Mutations in a nanobody designed against a SufE family protein

Target, a SufE family protein: MTVEAPSSTIEEVIADLEEGFSLFDDWEDRYRYLMDMGRELPVLTPEEKVEANLVPGCQSRVWFVPTRDGDRLFFRINSDAAIVQGLMALVLRVFNGRTAEEIREADPNFLQRLGLGEHISLSRRNGVASVLARIQAAARG

Starting nanobody (VHH): QLQLVESGGGLVQAGGSMRLSCAASRNVDFPVTGWHRQAPGKQRELVAKIYYGEPSYADSVKGRFTISRDNTKNTVYLQMNSLKVEDTAVYYCAAVLSSTYHAYWGQGTQVTVSS

Modelled complex:
Amino acid sequence: MTVEAPSSTIEEVIADLEEGFSLFDDWEDRYRYLMDMGRELPVLTPEEKVEANLVPGCQSRVWFVPTRDGDRLFFRINSDAAIVQGLMALVLRVFNGRTAEEIREADPNFLQRLGLGEHISLSRRNGVASVLARIQAAARG
Amino acid sequence: QLQLVESGGGLVQAGGSMRLSCAASRNVDFPVTGWHRQAPGKQRELVAKIYYGEPSYADSVKGRFTISRDNTKNTVYLQMNSLKVEDTAVYYCAAVLSSTYHAYWGQGTQVTVSS
Repeated sequence: MTVEAPSSTIEEVIADLEEGFSLFDDWEDRYRYLMDMGRELPVLTPEEKVEANLVPGCQSRVWFVPTRDGDRLFFRINSDAAIVQGLMALVLRVFNGRTAEEIREADPNFLQRLGLGEHISLSRRNGVASVLARIQAAARG
Repeated sequence: QLQLVESGGGLVQAGGSMRLSCAASRNVDFPVTGWHRQAPGKQRELVAKIYYGEPSYADSVKGRFTISRDNTKNTVYLQMNSLKVEDTAVYYCAAVLSSTYHAYWGQGTQVTVSS
């Protein structure tokens, strides 16, 4: 399969996600929506779900597999916790297929813009921060 | 290009009824769909939605408005009964496409409730 560059900017994707979450007025429905997005992530292979690919500092297990195609970075991410899997789906919608420059310029607080920051536990917010740090590190290297 | 097209708006006297329709331009699955409204000088607010078949309503319209869906026509309806002047607004249809989670919005239809 050919992997393609995104047709929308990071800011356009974040704005689209904001609009999607605005369809909901309570947290149960926002959580369901988030977890539904996570269920659609590609499942990592057993060869990818290895200790070397685990993100340190996450309370749940998060596997992180970066690749490059030219000047663009691609990520395959899974978690064994449904809400974290949903958060990874958001992260991938924003960052997958971006150049290093685009990744470095992204708004680090986009989850707050989506109205999710106050309703996600501190440990889960810290886990997302660890994944974002690895994405930023991949963009440098 | 996928579009949501609202119809059914217009002028109605207080106490009257009106039905809004929202048709998708292609036959696609929208597991989340709903109606929002924006009155002059106010922020857009959710009026009613269907989440995977489960309807819910804003407190201000409960008992007066009913959201429904005809999957064979890819159309969502908002039946508005016992209309009040306060219901005057532009009504927007919105939906989320299941395959991409991309949100779609219609252009809006004006509902004006006169006393």

The site was a largely helical, acidic surface of the target, where Leu23, Phe24, Tyr33 and Met37 lay among Asp16, Glu19, Asp29, Asp36 and Glu40, along with Arg32, Arg39 and Arg93. The nanobody met it with all three CDR loops and part of its framework. Residues are numbered sequentially along each chain, not by an antibody scheme. All structures and effects described here are model predictions, and none was tested experimentally.

In the first step, upon Y101N in CDR3, the complex was predicted to form less readily. The nanobody's Tyr101 had rested against the target's Tyr33, Asp36, Met37 and Glu40, with hydrogen bonds to Tyr33, Glu40 and the Asp36 backbone. The asparagine variant could not be placed reliably, perhaps because a small amide cannot cover the same surface. Tyrosine was kept.

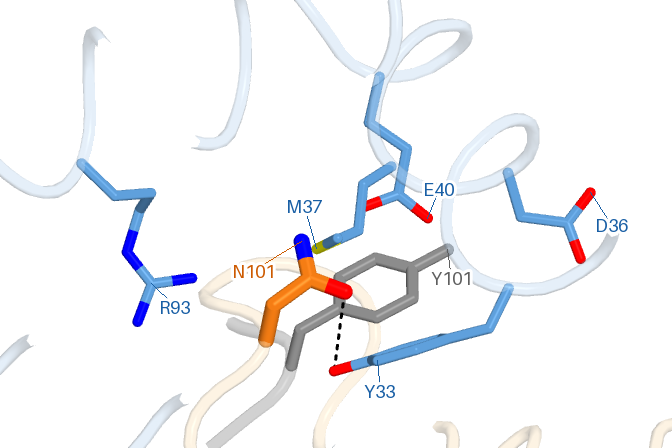
Y101N is shown with target Tyr33, Asp36, Met37 and Glu40, with the old side chain in gray, the new one in orange and target residues in blue. Throughout, dashed lines are the polar contacts of just the one model drawn; the discussion ignores those that don't recur across predictions.

Introducing T33M into CDR1 of the starting design left its predicted grip on the target about the same. Neither threonine nor methionine made lasting contact with the target, and the mutation was not retained.

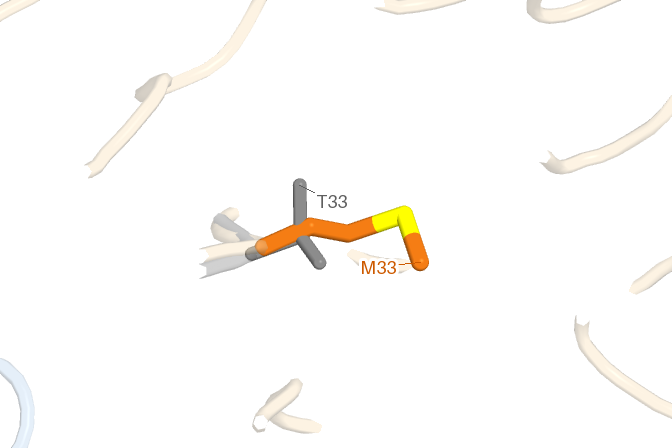
T33M is shown, with no target residue near enough to be drawn.

Our calculations indicated that A103K in CDR3 disfavored complex formation. The nanobody's Ala103 had sat against target Glu19. Lysine might seem a natural partner for that acid, but the variant had no dependable pose, possibly because the long side chain was hard to accommodate. Alanine stayed.

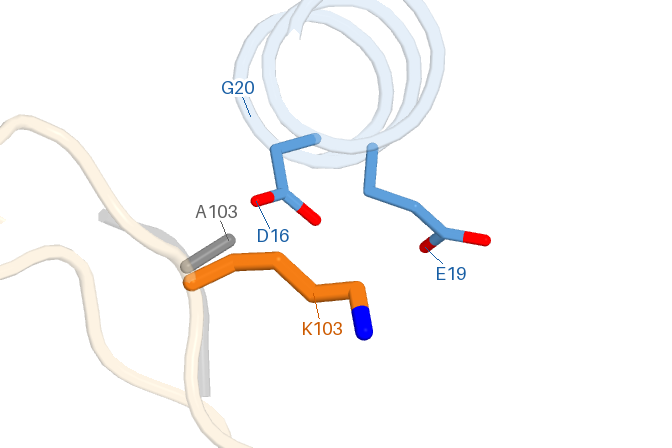
A103K is shown with target Asp16, Glu19 and Gly20.

Upon H102S in CDR3, the modelled complex formed about as readily. The nanobody's His102 had touched and hydrogen-bonded to target Asp16. The serine variant's pose was uncertain, so contacts could not explain the tolerance, and the starting design remained the best so far.

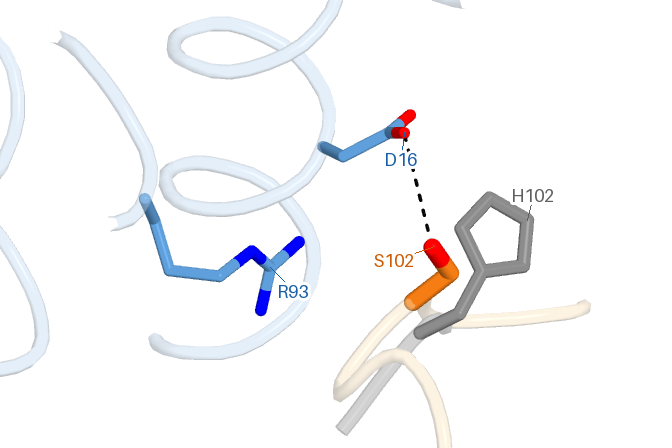
H102S is shown with target Asp16 and Arg93.

Grafting Y52R onto the starting design improved its predicted grip. In CDR2, tyrosine had simply leaned on target Asp36, whereas arginine formed a salt bridge with it, a likely source of the gain. Other contacts shifted too: the nanobody's Tyr51 reached target Asp29, and its Val32 met target Leu23 as its Val96 and Trp105 lost that contact. Y52R was carried forward.

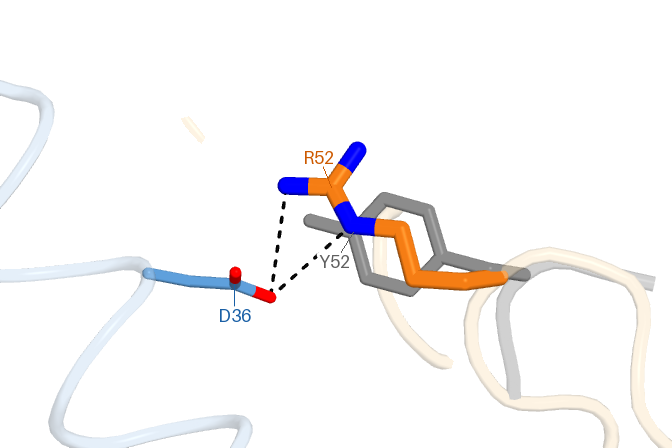
Y52R is shown with target Asp36.

Calculations indicated that H102S and A103V, made together, favored complex formation over the best design so far. Serine gave up the histidine's hydrogen bond and only grazed target Asp16, while valine lay against target Glu19 as alanine had. Target Leu23 regained contact with the nanobody's Trp105 and lost it with Ala94. These changes did not clearly explain the gain, and neither mutation could be credited alone. Both were kept.

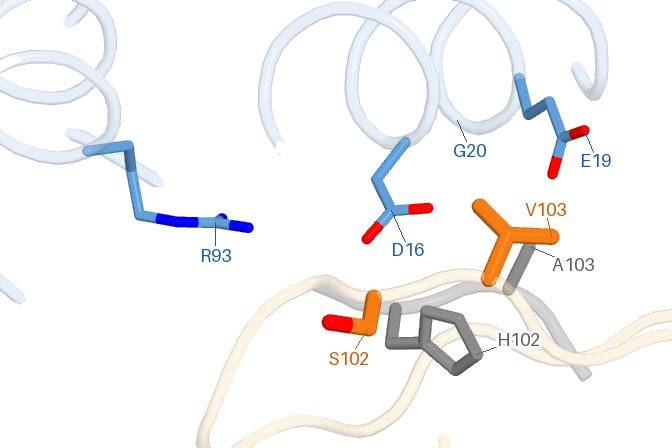
H102S and A103V are shown with target Asp16, Glu19, Gly20 and Arg93.

Upon the reversion R52Y, the complex was predicted to form less readily. The salt bridge to target Asp36 gave way to a glancing contact, and the nanobody's Tyr51 lost touch with target Asp29. Arginine was retained, its charge pairing apparently outweighing any repulsion from the target's nearby Arg32 and Arg39.

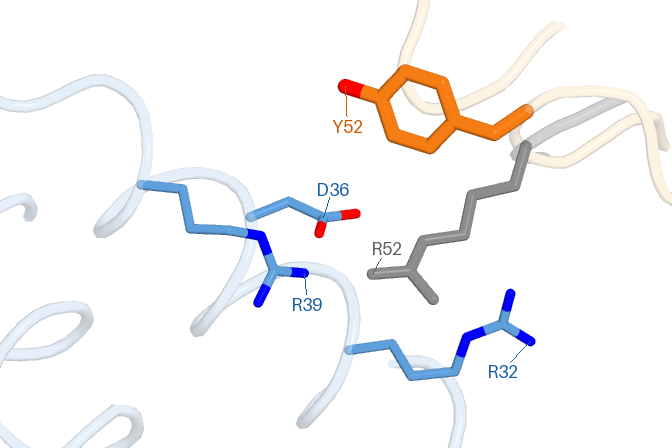
R52Y is shown with target Arg32, Asp36 and Arg39.

Placing Y101I in the best design so far greatly loosened its predicted grip. The tyrosine had lain against target Tyr33, Met37 and Glu40, and no reliable pose emerged with isoleucine. A branched, nonpolar side chain seemed a poor substitute for the long, flat ring, and the mutation was discarded.

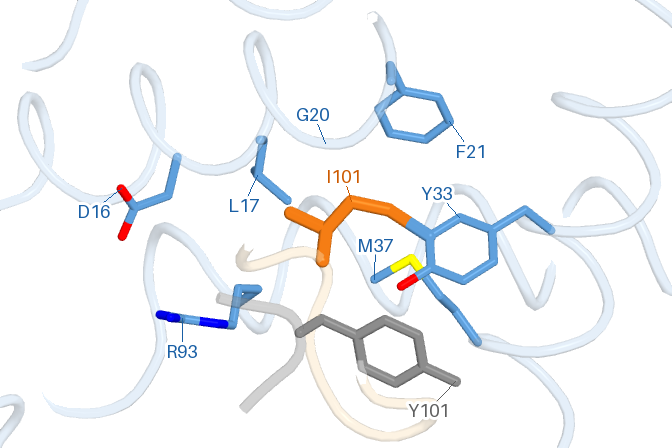
Y101I is shown with target residues including Asp16, Tyr33, Met37 and Arg93.

Our calculations indicated that P31K in CDR1 strongly favored complex formation. Proline had made no persistent contact, but lysine lay along target Tyr33 and Asp36 and formed a salt bridge with Glu40. Its hydrocarbon stem and positive tip probably suited this patch, where an aromatic ring adjoins acids. The nanobody's Lys49 also gained a salt bridge to target Asp26, and its Arg52 came against target Arg32. P31K was carried forward.

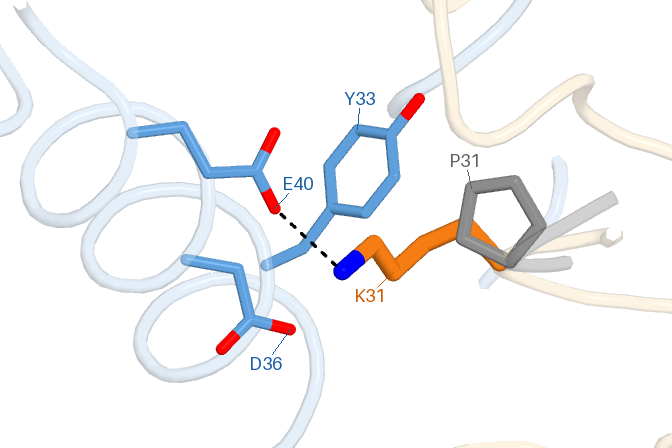
P31K is shown with target Tyr33, Asp36 and Glu40.

Upon Y101G, the modelled complex formed far less readily. Tyrosine had contacted target Tyr33, Met37, Glu40 and Arg93 and hydrogen-bonded to Glu40, whereas glycine only brushed Asp16, Tyr33 and Arg93. The newly gained contacts of the nanobody's Lys49 and Arg52 also disappeared. Removing the side chain presumably left a gap and made CDR3 more flexible. Tyrosine stayed.

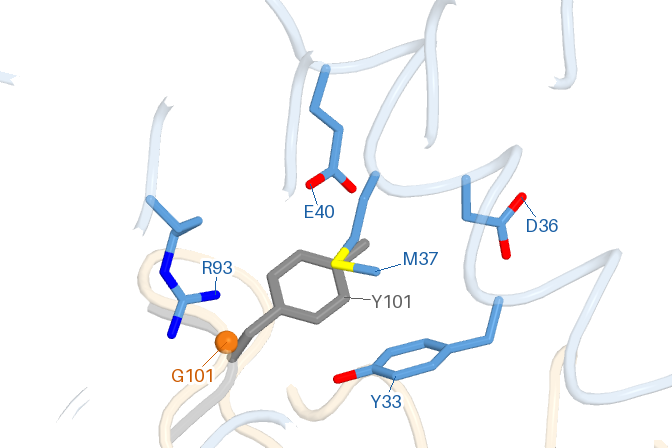
Y101G is shown with target Tyr33, Met37, Glu40 and Arg93.

Grafting R52S and V103K together onto the best design so far greatly weakened its predicted grip. The nanobody's Lys103 formed salt bridges with target Asp16 and Glu19, but Ser52 scarcely reached Asp36, the arginine's former partner. Its Lys31 also lost contact with target Tyr33, and its Lys49 lost the bridge to target Asp26. New salt bridges thus did not guarantee a better design, although the loss could not be assigned to either mutation alone. Both were dropped.

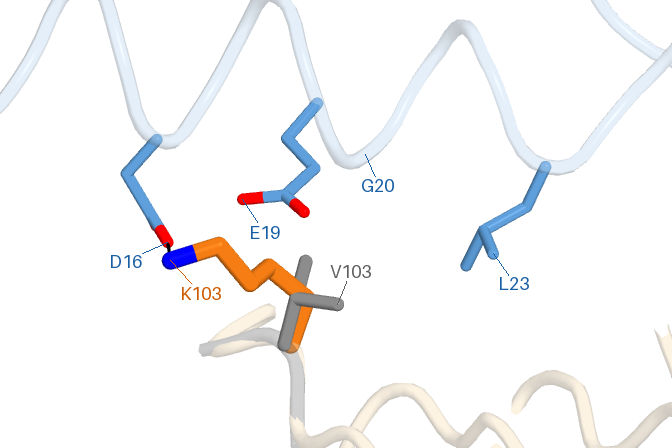
V103K is shown with target Asp16, Glu19, Gly20 and Leu23.

By our calculations, Y51R in CDR2 strongly disfavored complex formation. The nanobody's Tyr51 had nestled among target Phe24, Asp29, Arg32 and Tyr33, hydrogen-bonding to Asp36 and to the backbone of Arg32 and Tyr33. The arginine variant could not be positioned with confidence and was rejected. Despite the nearby acids, a positive charge apparently could not replace the fit of the ring and its hydroxyl.

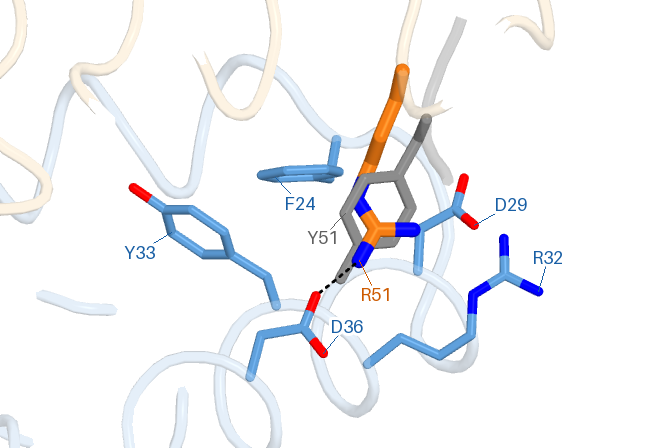
Y51R is shown with target Phe24, Asp29, Arg32, Tyr33 and Asp36.

Upon V96I in CDR3, the complex was expected to form about as readily. Valine had touched target Tyr33, and the larger isoleucine also reached Gly20 and Leu23. The added contact brought no clear benefit, so valine remained.

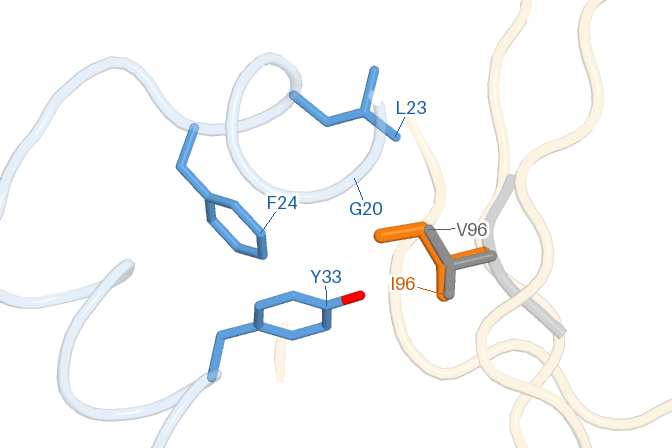
V96I is shown with target Gly20, Leu23, Phe24 and Tyr33.

Introducing the reversion V103A improved the predicted grip of the best design so far. Alanine kept the contact with target Glu19 and added a hydrogen bond from its own backbone to target Asp16. The nanobody's framework His36 gained a hydrogen bond to the backbone of target Ser22, and its Ala94 met target Leu23 as Trp105 withdrew. The smaller side chain may have let CDR3 settle closer. V103A was kept.

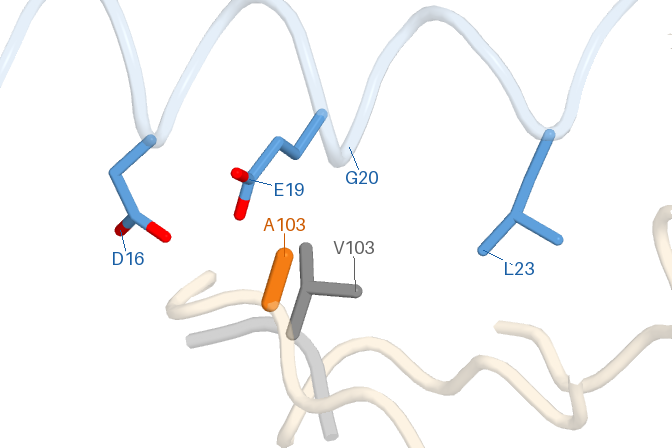
V103A is shown with target Asp16, Glu19, Gly20 and Leu23.

Calculations indicated that Y51I combined with S98T strongly disfavored complex formation. The nanobody's Ser98, in CDR3, had only skimmed target Glu40, while its Tyr51 had made extensive contacts around target Phe24, Arg32 and Tyr33. The double mutant gave no trustworthy pose. Loss of the tyrosine was the likelier cause, though this step did not isolate it, and neither mutation was retained.

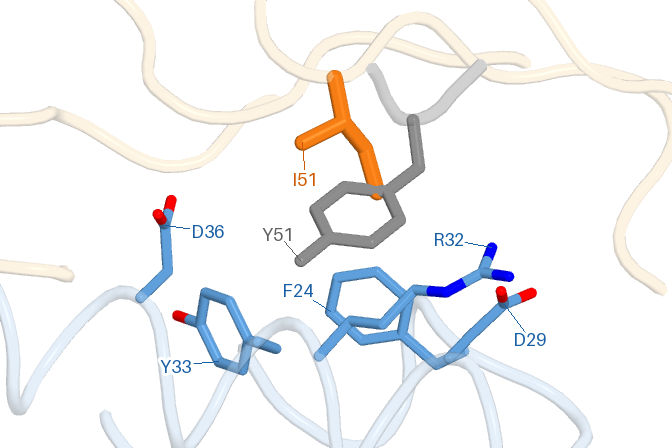
Y51I is shown with target Phe24, Asp29, Arg32, Tyr33 and Asp36.

Upon A95Y in CDR3, the complex was predicted to form less readily. Alanine had lightly touched target Leu23, and tyrosine found no stable partner. Contacts were also lost elsewhere, including those of the nanobody's Lys31 with target Asp36 and its His36 with target Ser22, suggesting that the bulky ring disturbed the surrounding interface. Alanine was kept.

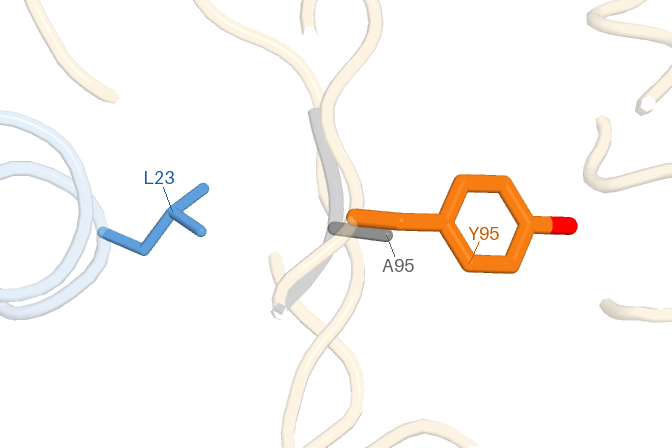
A95Y is shown with target Leu23.

The best design overall carried P31K, Y52R and H102S, with position 103 back at alanine. Its interface was modelled with confidence, and it was predicted to form the complex far more readily than the starting nanobody.

Final nanobody: QLQLVESGGGLVQAGGSMRLSCAASRNVDFKVTGWHRQAPGKQRELVAKIYRGEPSYADSVKGRFTISRDNTKNTVYLQMNSLKVEDTAVYYCAAVLSSTYSAYWGQGTQVTVSS

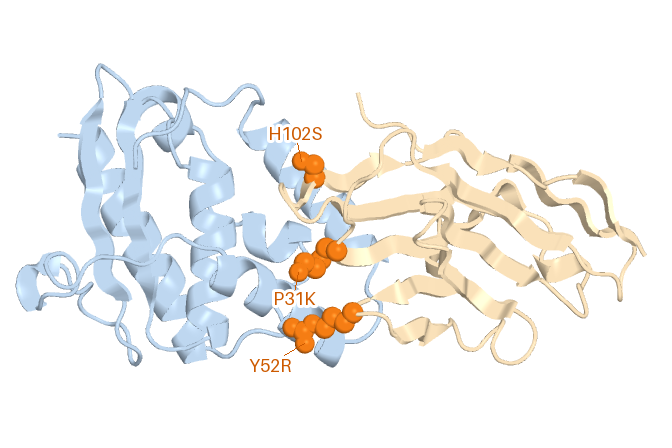
The final complex is shown with the target in pale blue, the nanobody in pale orange and the side chains changed by P31K, Y52R and H102S as orange spheres.

Taken together, the predictions favored a binder with tyrosines at positions 51 and 101, both lying against target Tyr33 and hydrogen-bonding to Asp36 and Glu40, respectively. Around them, they favored long, positive side chains that reached the target's acids: Lys31 for Asp36 and Glu40, and Arg52 for Asp36. The binder's Lys49 paired with target Asp26 and Asp29, and its Val32, His36 and Leu46 covered the target's Leu23 and Phe24 patch, though these positions were never varied. Binder position 103 did best with a small alanine, while 96 tolerated isoleucine and 102 serine. The predictions argued against replacing either tyrosine, placing a bulky ring at 95, or putting lysine at 103 merely because acids lay nearby.